# Design review: a minibinder against an ArpU family transcriptional regulator

The binder covers a largely helical surface of its target, an ArpU family transcriptional regulator, where a hydrophobic patch is bordered by charged and polar side chains. Every structure and binding outcome here is computed, and none is measured.

Target sequence: MEQPLLLSIMDKETEKKIQKVVISILKEHRALKVRFGDEVGQQQGEINLFPEICNTKQINQMKYRQVEKALKYSLDEDERNIIEMKYLNDQKLRDDYIYNELLIKKDSYYEKKKNALRLIATALGVM

Starting binder, 65 residues: NDGLSPAGRASYRRRKRRVVRRQRPESQAELARLEAENRRQGGESDSIYAQIVRTLYMLRVLNAL

The predicted pose of the binder on its target:
């Protein structure tokens, strides 16, 4: 497969682009939680030509499940807390606030954050 | 030290620690049941949606490169 060849030539710029995509997926994950509340208010009555195979709700539910599994099974406790506070929190928290709150040294925090994004990318099949 | 001696206080801490570490085995069994039920009810359909989601994520990465 050409996928392993692309990874074998990956440089830091390519990794940064993949990390940005993973961050966008995490921000989407927050919105999926809000959309579940909105979906309770949304109603049937639409005619769906693709009734059960191409349902947007099931695609979004699968996105939610895959990201939850990545967070639960791919990360250690520090990595999970970092991702949750930085990317899954309603408030935009500064990095220094987070590593002081979690009692993690500055350099270790950035290394763990980068490693967490790599692990999520791997779990989602994009790295 | 009216009411609790040092030995009674130590015994209380041991019992409290044991209670705090009380296991919740029904929670672990319930999780296993829920995961097995998910596999049975939606295994093939979930596999199709899982493939779609993986493809969508890969396309987002390829488009960003």
């Amino acid at each position: 497969m050409e996928q392993p060849l692309l990874l074998s030539i990956m440089d830091k710029e390519t990794e940064k682009k993949i990390q940005k995509v993973v961050i966008s997926i995490l921000k989407e994950h927050r919105a999926l939680k809000v959309r579940f509340g909105d979906e309770v208010g949304q109603q049937q009555g639409e005619i769906n030509l693709f009734p059960e195979i191409c349902n947007t709700k099931q695609i979004n539910q699968m996105k939610y499940r895959q990201v939850e599994k990545a967070l639960k099974y791919s990360l250690d406790e520090d990595e999970r807390n970092i991702i949750e506070m930085k990317y899954l929190n309603d408030q935009k928290l500064r990095d220094d606030y987070i590593y002081n709150e979690l009692l993690i040294k500055k350099d270790s925090y950035y290394e763990k954050k980068k490693n967490a994004l790599r692990l999520i990318a791997t779990a989602l099949g994009v790295m | 030290n009216d009411g609790l001696s040092p030995a009674g206080r130590a015994s209380y801490r041991r019992r409290k620690r044991r209670v705090v570490r009380r296991q919740r085995p029904e929670s672990q069994a319930e999780l296993a049941r829920l995961e097995a039920e998910n596999r049975r009810q939606g295994g093939e359909s979930d596999s199709i949606y899982a493939q779609i989601v993986r493809t969508l994520y890969m396309l987002r990465v390829l488009n960003a490169l």

At the start, the binder's second helix supplies most of the interface. Its Tyr49, Ala50, Ile52 and Val53 gather around target Ile59 and Met62, while its Tyr57, Met58 and Val61 cover target Ile18, Val21, Ile25, Leu124 and Val126. Salt bridges join binder Asp46 to target Arg65 and binder Arg60 to target Glu28.

## The Arg65 edge of the target and the binder's first helix

Following D46E, the first step, the complex is predicted to be less stable. Binder Asp46 lies against target Met62 and pairs with Arg65, whereas the glutamate variant cannot be placed reliably. The charge is unchanged, so the extra length may be the difficulty. The starting design remains the running best.

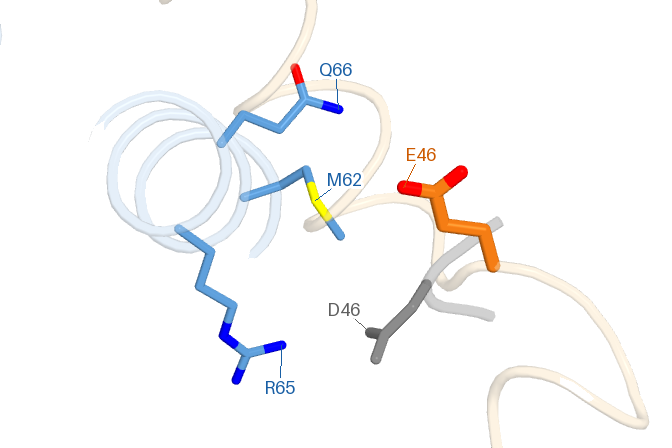
D46E laid onto the earlier pose near target Met62, Arg65 and Gln66, with the old side chain gray, the new one orange and target residues blue. These views use one predicted model apiece and draw its polar contacts as dashes; the description keeps to bonds found in a majority of the models.

R15Y with Q23L is computed to be highly favorable for binding, and the pair is carried forward. Neither first-helix position holds a steady target contact before or after. The pose shifts: binder Arg60 gains packing against target Val21, binder Asp46 loses its contacts, and binder Met58 leaves target Val126. These changes do not explain the gain, and neither substitution can be credited alone.

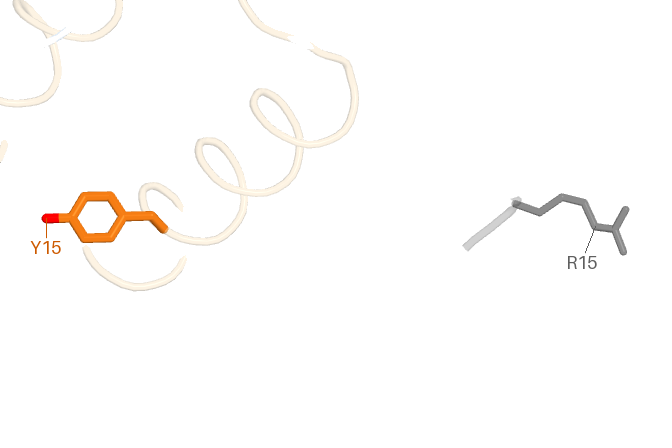
R15Y, with the old binder laid onto the new pose and no target residue near enough to draw.

With E30W, the binder is expected to engage the target about as before. Binder Glu30, in the first helix, has no lasting contact, and tryptophan only grazes target Thr14 and Ile18, probably burying too little surface to matter. The substitution is not kept.

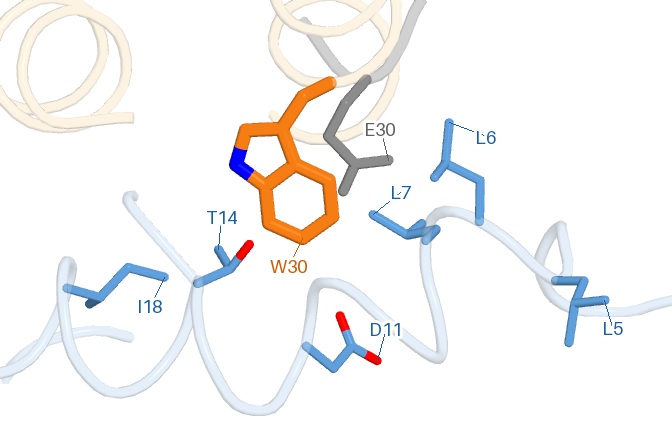
E30W near target Leu5, Leu6, Leu7, Asp11, Thr14 and Ile18.

## The central hydrophobic patch

For the S27N and Y57L variant, predicted binding deteriorates. Binder position 27, in the first helix, stays off the target. Leucine at 57 still meets target Ile25 and Leu124, but binder Leu65 loses its backbone hydrogen bond to target Lys17. Leucine may fill the patch less well than an aromatic ring, though this step does not isolate it.

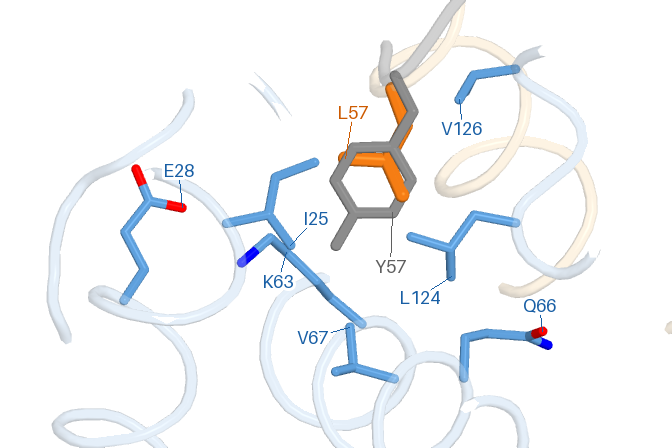
Y57L among target residues including Ile25, Lys63 and Leu124.

The next step combines V53L and R54W, and the computed verdict is strongly destabilizing. In the running best, binder Val53 nestles against target Ile59, Met62 and Lys63, and binder Arg54 just reaches target Leu124. The variant has no dependable pose. Crowding by either bulkier side chain is plausible, and both are dropped.

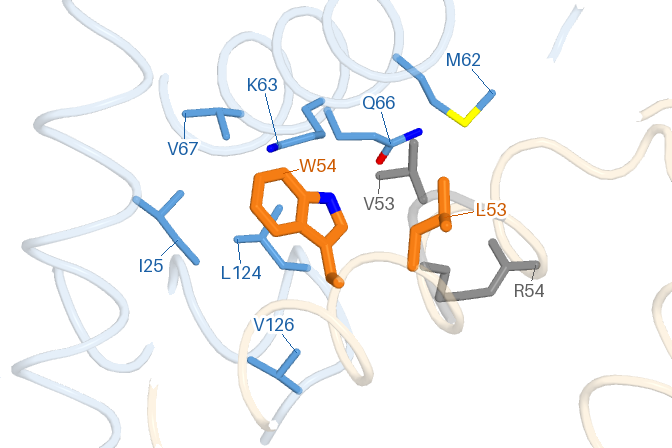
V53L and R54W near target residues including Met62, Lys63 and Leu124.

The A50Q variant is expected to show much weaker binding than the running best. Glutamine touches target Met62 as alanine does, while binder Tyr15 gains target Ile53 and binder Arg60 loses target Val21. These distant changes suggest that a longer, polar side chain at 50 disturbs how the helix sits.

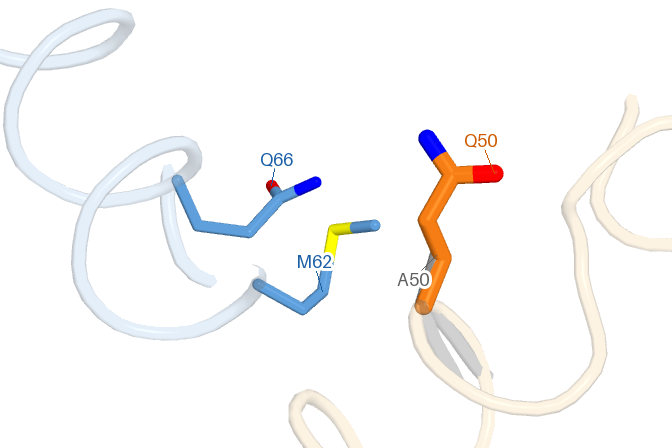
A50Q beside target Met62 and Gln66.

## The flanks of the patch

Following L34Y, the modelled complex is far less stable. Binder Leu34, in the first helix, rests on target Met127. Tyrosine finds no steady partner, and the binder adopts a different pose, perhaps because the larger ring and its hydroxyl do not fit where leucine does.

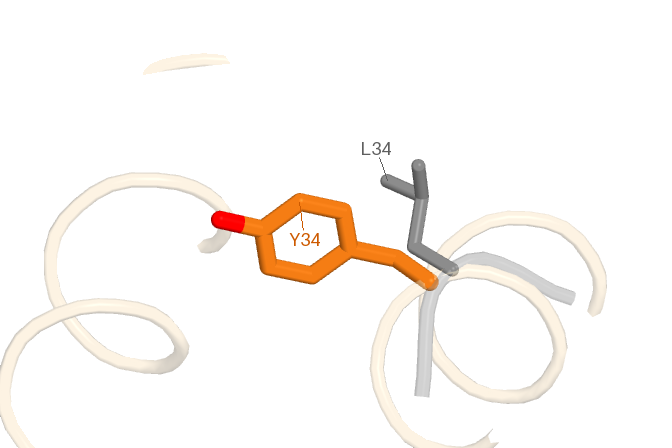
L34Y, with the old binder laid onto the new pose and no target residue within drawing range.

Y49L has essentially no effect on predicted binding. Binder Tyr49 lies across target Gln58, Ile59 and Met62, whereas leucine meets target Thr14 and Lys17 in a different pose. The tie therefore does not show that leucine can do tyrosine's job at the original site. Tyr49 stays.

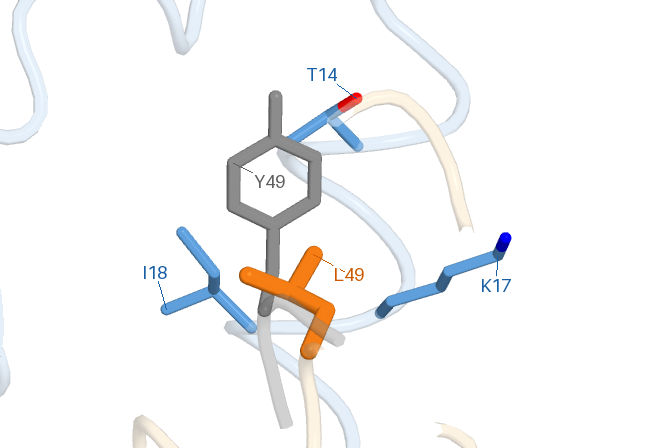
Y49L near target Thr14, Lys17 and Ile18, with the old binder laid onto the new pose.

With L62Y, the binder is predicted to bind much less readily. Neither residue at this position, late in the second helix, makes a steady target contact. The pose shifts, but the contacts offer no explanation for the loss.

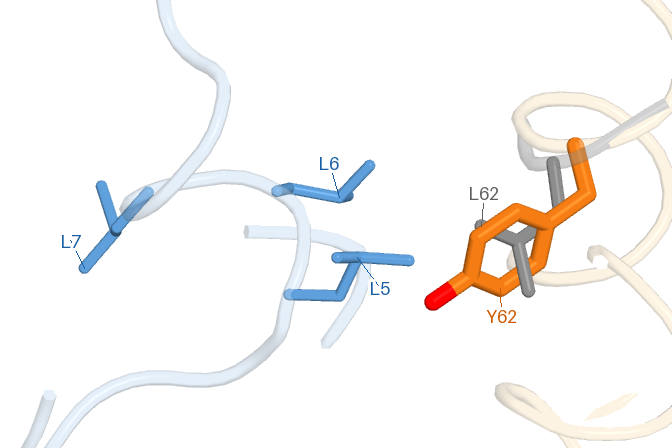
L62Y near target Leu5, Leu6 and Leu7.

For the Y57L and L62W variant, modelled binding deteriorates sharply. Binder Tyr57 covers target Ile25 and Leu124 in the running best, where binder Leu62 has no regular partner, and the variant yields no trustworthy pose. Both substitutions echo earlier losses, so either could contribute.

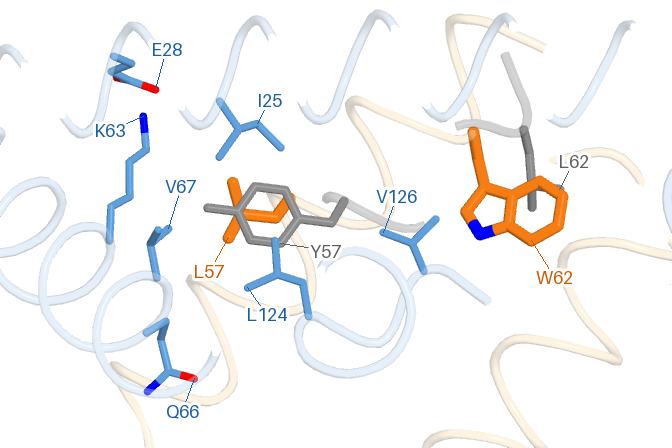
Y57L and L62W with target residues including Ile25, Leu124 and Val126.

The verdict on L4V with I52L is destabilizing for predicted binding. Binder position 4, in a loop, remains out of steady contact. Leucine at 52 keeps isoleucine's contact with target Ile59, but neighboring binder Val53 loses its own. Altered branching may disturb the local packing, although L4V cannot be excluded.

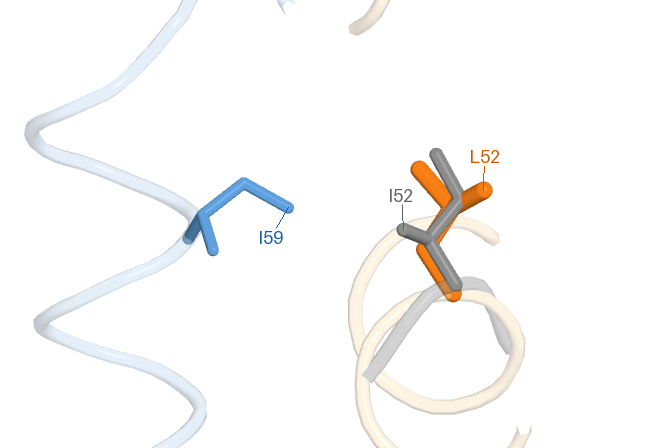
I52L beside target Ile59.

## The polar borders

The A50S and R60W variant is expected to bind far more weakly than the running best. Binder Ser50 keeps target Met62 and adds a hydrogen bond to Gln66. Binder Trp60 lies on target Val21 and Ile25 but gives up arginine's hydrogen bond to Ser24 and salt bridge with Glu28. Binder Val53 also loses target Ile59. Added bulk or altered polarity at either position could be responsible.

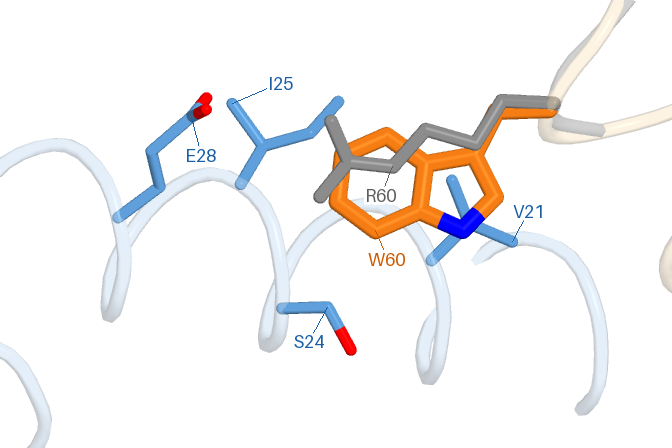
R60W near target Val21, Ser24, Ile25 and Glu28.

Following Y12R, the complex is predicted to be more stable, and this variant becomes the running best. Binder Tyr12 has no steady contact, whereas arginine packs against target Asp11 and forms a salt bridge with it. As the pose shifts, binder Tyr15 hydrogen-bonds to target Ser8, and binder Tyr15 and Lys16 both settle on target Ile9, although binder Val53 loses target Ile59. The new charge pair plausibly anchors the first helix.

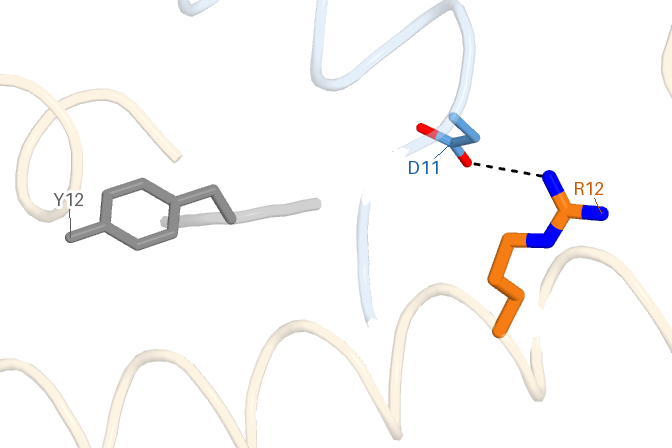
Y12R beside target Asp11, with the old binder laid onto the new pose.

D46E, now made in this new background, is computed to be highly unfavorable. In the running best, binder Asp46 again meets target Met62 and Arg65. Glutamate holds neither, the pose shifts, and binder Tyr15 and Lys16 lose their contacts around target Ser8 and Ile9. Both steps at this position suggest that reach matters as well as charge.

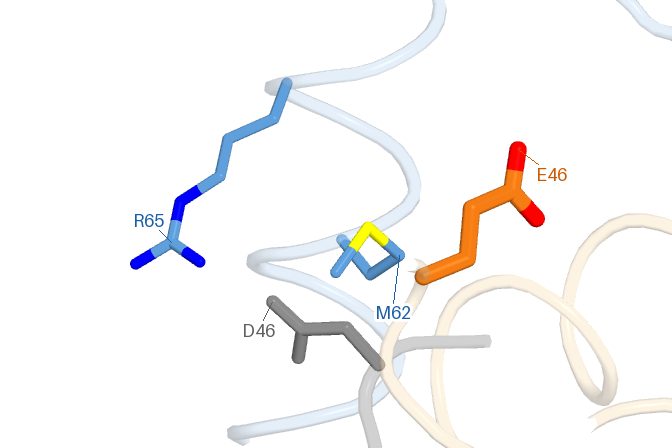
D46E beside target Met62 and Arg65.

With K16R and L65F, the binder is expected to bind much less readily. Binder Lys16 touches target Ile9, pairs with Asp11 and Glu13, and hydrogen-bonds to Thr14, and arginine keeps none of this. At the binder's tail, phenylalanine meets target Thr14 and Lys17 just as leucine does. In the shifted pose, binder Tyr15 trades target Ser8 and Ile9 for Met10, binder Val19 leaves target Ile9, and binder Ala64 gains a backbone hydrogen bond to target Lys17. Losing the lysine network is a likely cause, though the substitutions are not separated.

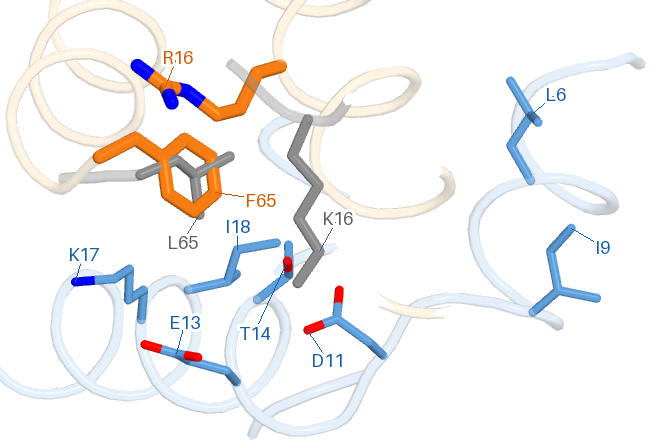
K16R and L65F with target residues including Ile9, Asp11, Glu13, Thr14 and Lys17.

## The surface around target Val21 and Ile25

For the Y57Q variant, predicted binding falls steeply. Binder Tyr57 sits on target Ile25 and Leu124, and with glutamine no reliable pose emerges. A flexible, polar amide is presumably a poor replacement for a ring against these aliphatic side chains.

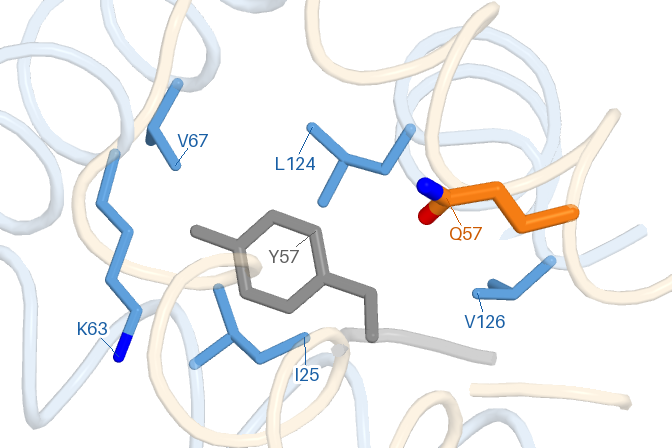
Y57Q laid onto the earlier pose near target Ile25, Lys63, Val67, Leu124 and Val126.

The computed verdict on R60N is neutral for binding. Binder Arg60 contacts target Val21, Ser24 and Glu28, while asparagine only brushes Val21. Elsewhere, binder Leu23 gains target Leu6, and binder Lys16 loses its hydrogen bond to target Thr14. Arginine also lies near the like charge of target Lys63, so relief of that repulsion may offset the lost salt bridge. Arg60 is retained.

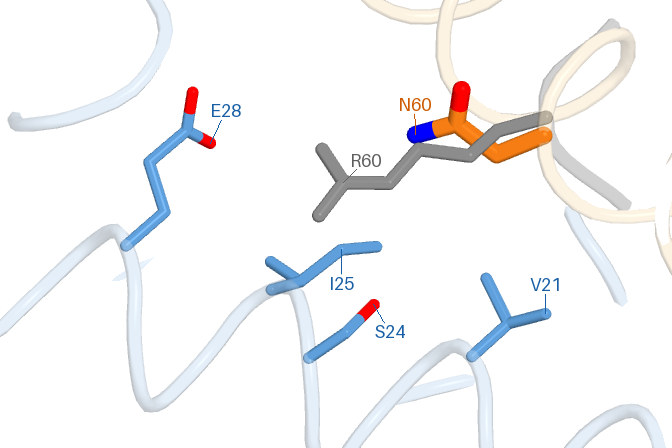
R60N near target Val21, Ser24, Ile25 and Glu28.

The L56Q and R60M variant is predicted to show much weaker binding than the running best. Binder position 56 exchanges a glancing contact with target Ile59 for a hydrogen bond to Lys63, and binder Met60 keeps only target Val21. The pose shifts, and binder Arg12 loses its salt bridge with target Asp11 and approaches the like-charged Lys17. Binder Tyr15 moves from target Ser8 and Ile9 to Met10, while binder Ser11 hydrogen-bonds to the backbone of target Ile9. Since R60N is tolerated, the displaced first helix seems a better explanation than the loss of Arg60's polar contacts.

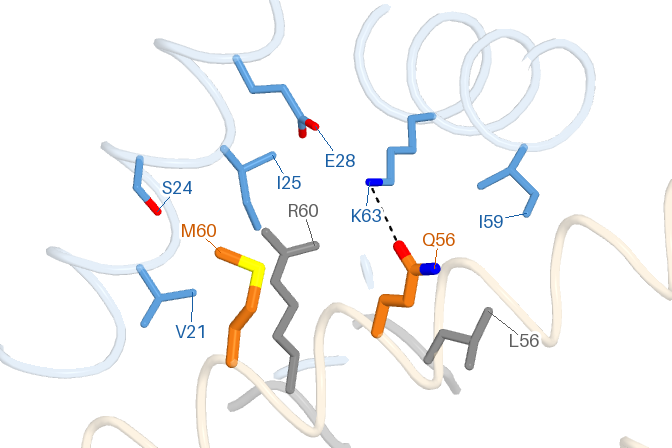
L56Q and R60M near target Val21, Ser24, Ile25, Glu28, Ile59 and Lys63.

## The whole interface

The best design overall carries Y12R, R15Y and Q23L. Its predicted binding is far better than that of the starting design, and its interface is modelled with confidence.

Final binder: NDGLSPAGRASRRRYKRRVVRRLRPESQAELARLEAENRRQGGESDSIYAQIVRTLYMLRVLNAL

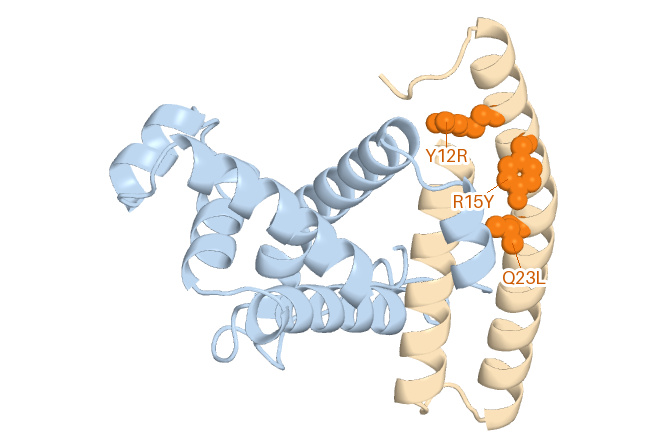
The final complex, with the target pale blue, the binder pale orange and the Y12R, R15Y and Q23L side chains as orange spheres.

The predictions favor a binder that engages this target with both helices. On the binder's second helix, they favor a short acid at 46 for target Arg65, a small residue at 50 against target Met62, and an aromatic ring at 57 over target Ile25 and Leu124. Beta-branched Ile52 and Val53 look worth keeping, though that evidence comes from paired substitutions. Binder Tyr49, Met58, Val61 and Leu65 complete the packing, and position 60 can do without its salt bridge when it is asparagine.

On the binder's first helix, the predictions favor arginine at 12 and probably lysine at 16, facing the acidic edge formed by target Asp11 and Glu13. Binder Tyr15 and Val19 cover target Ile9, and binder Leu23 covers target Leu5. The binder changes to avoid are a longer acid at 46, glutamine at 50 or 57, and tyrosine at 34 or 62, with added bulk at 53 and 54 also suspect.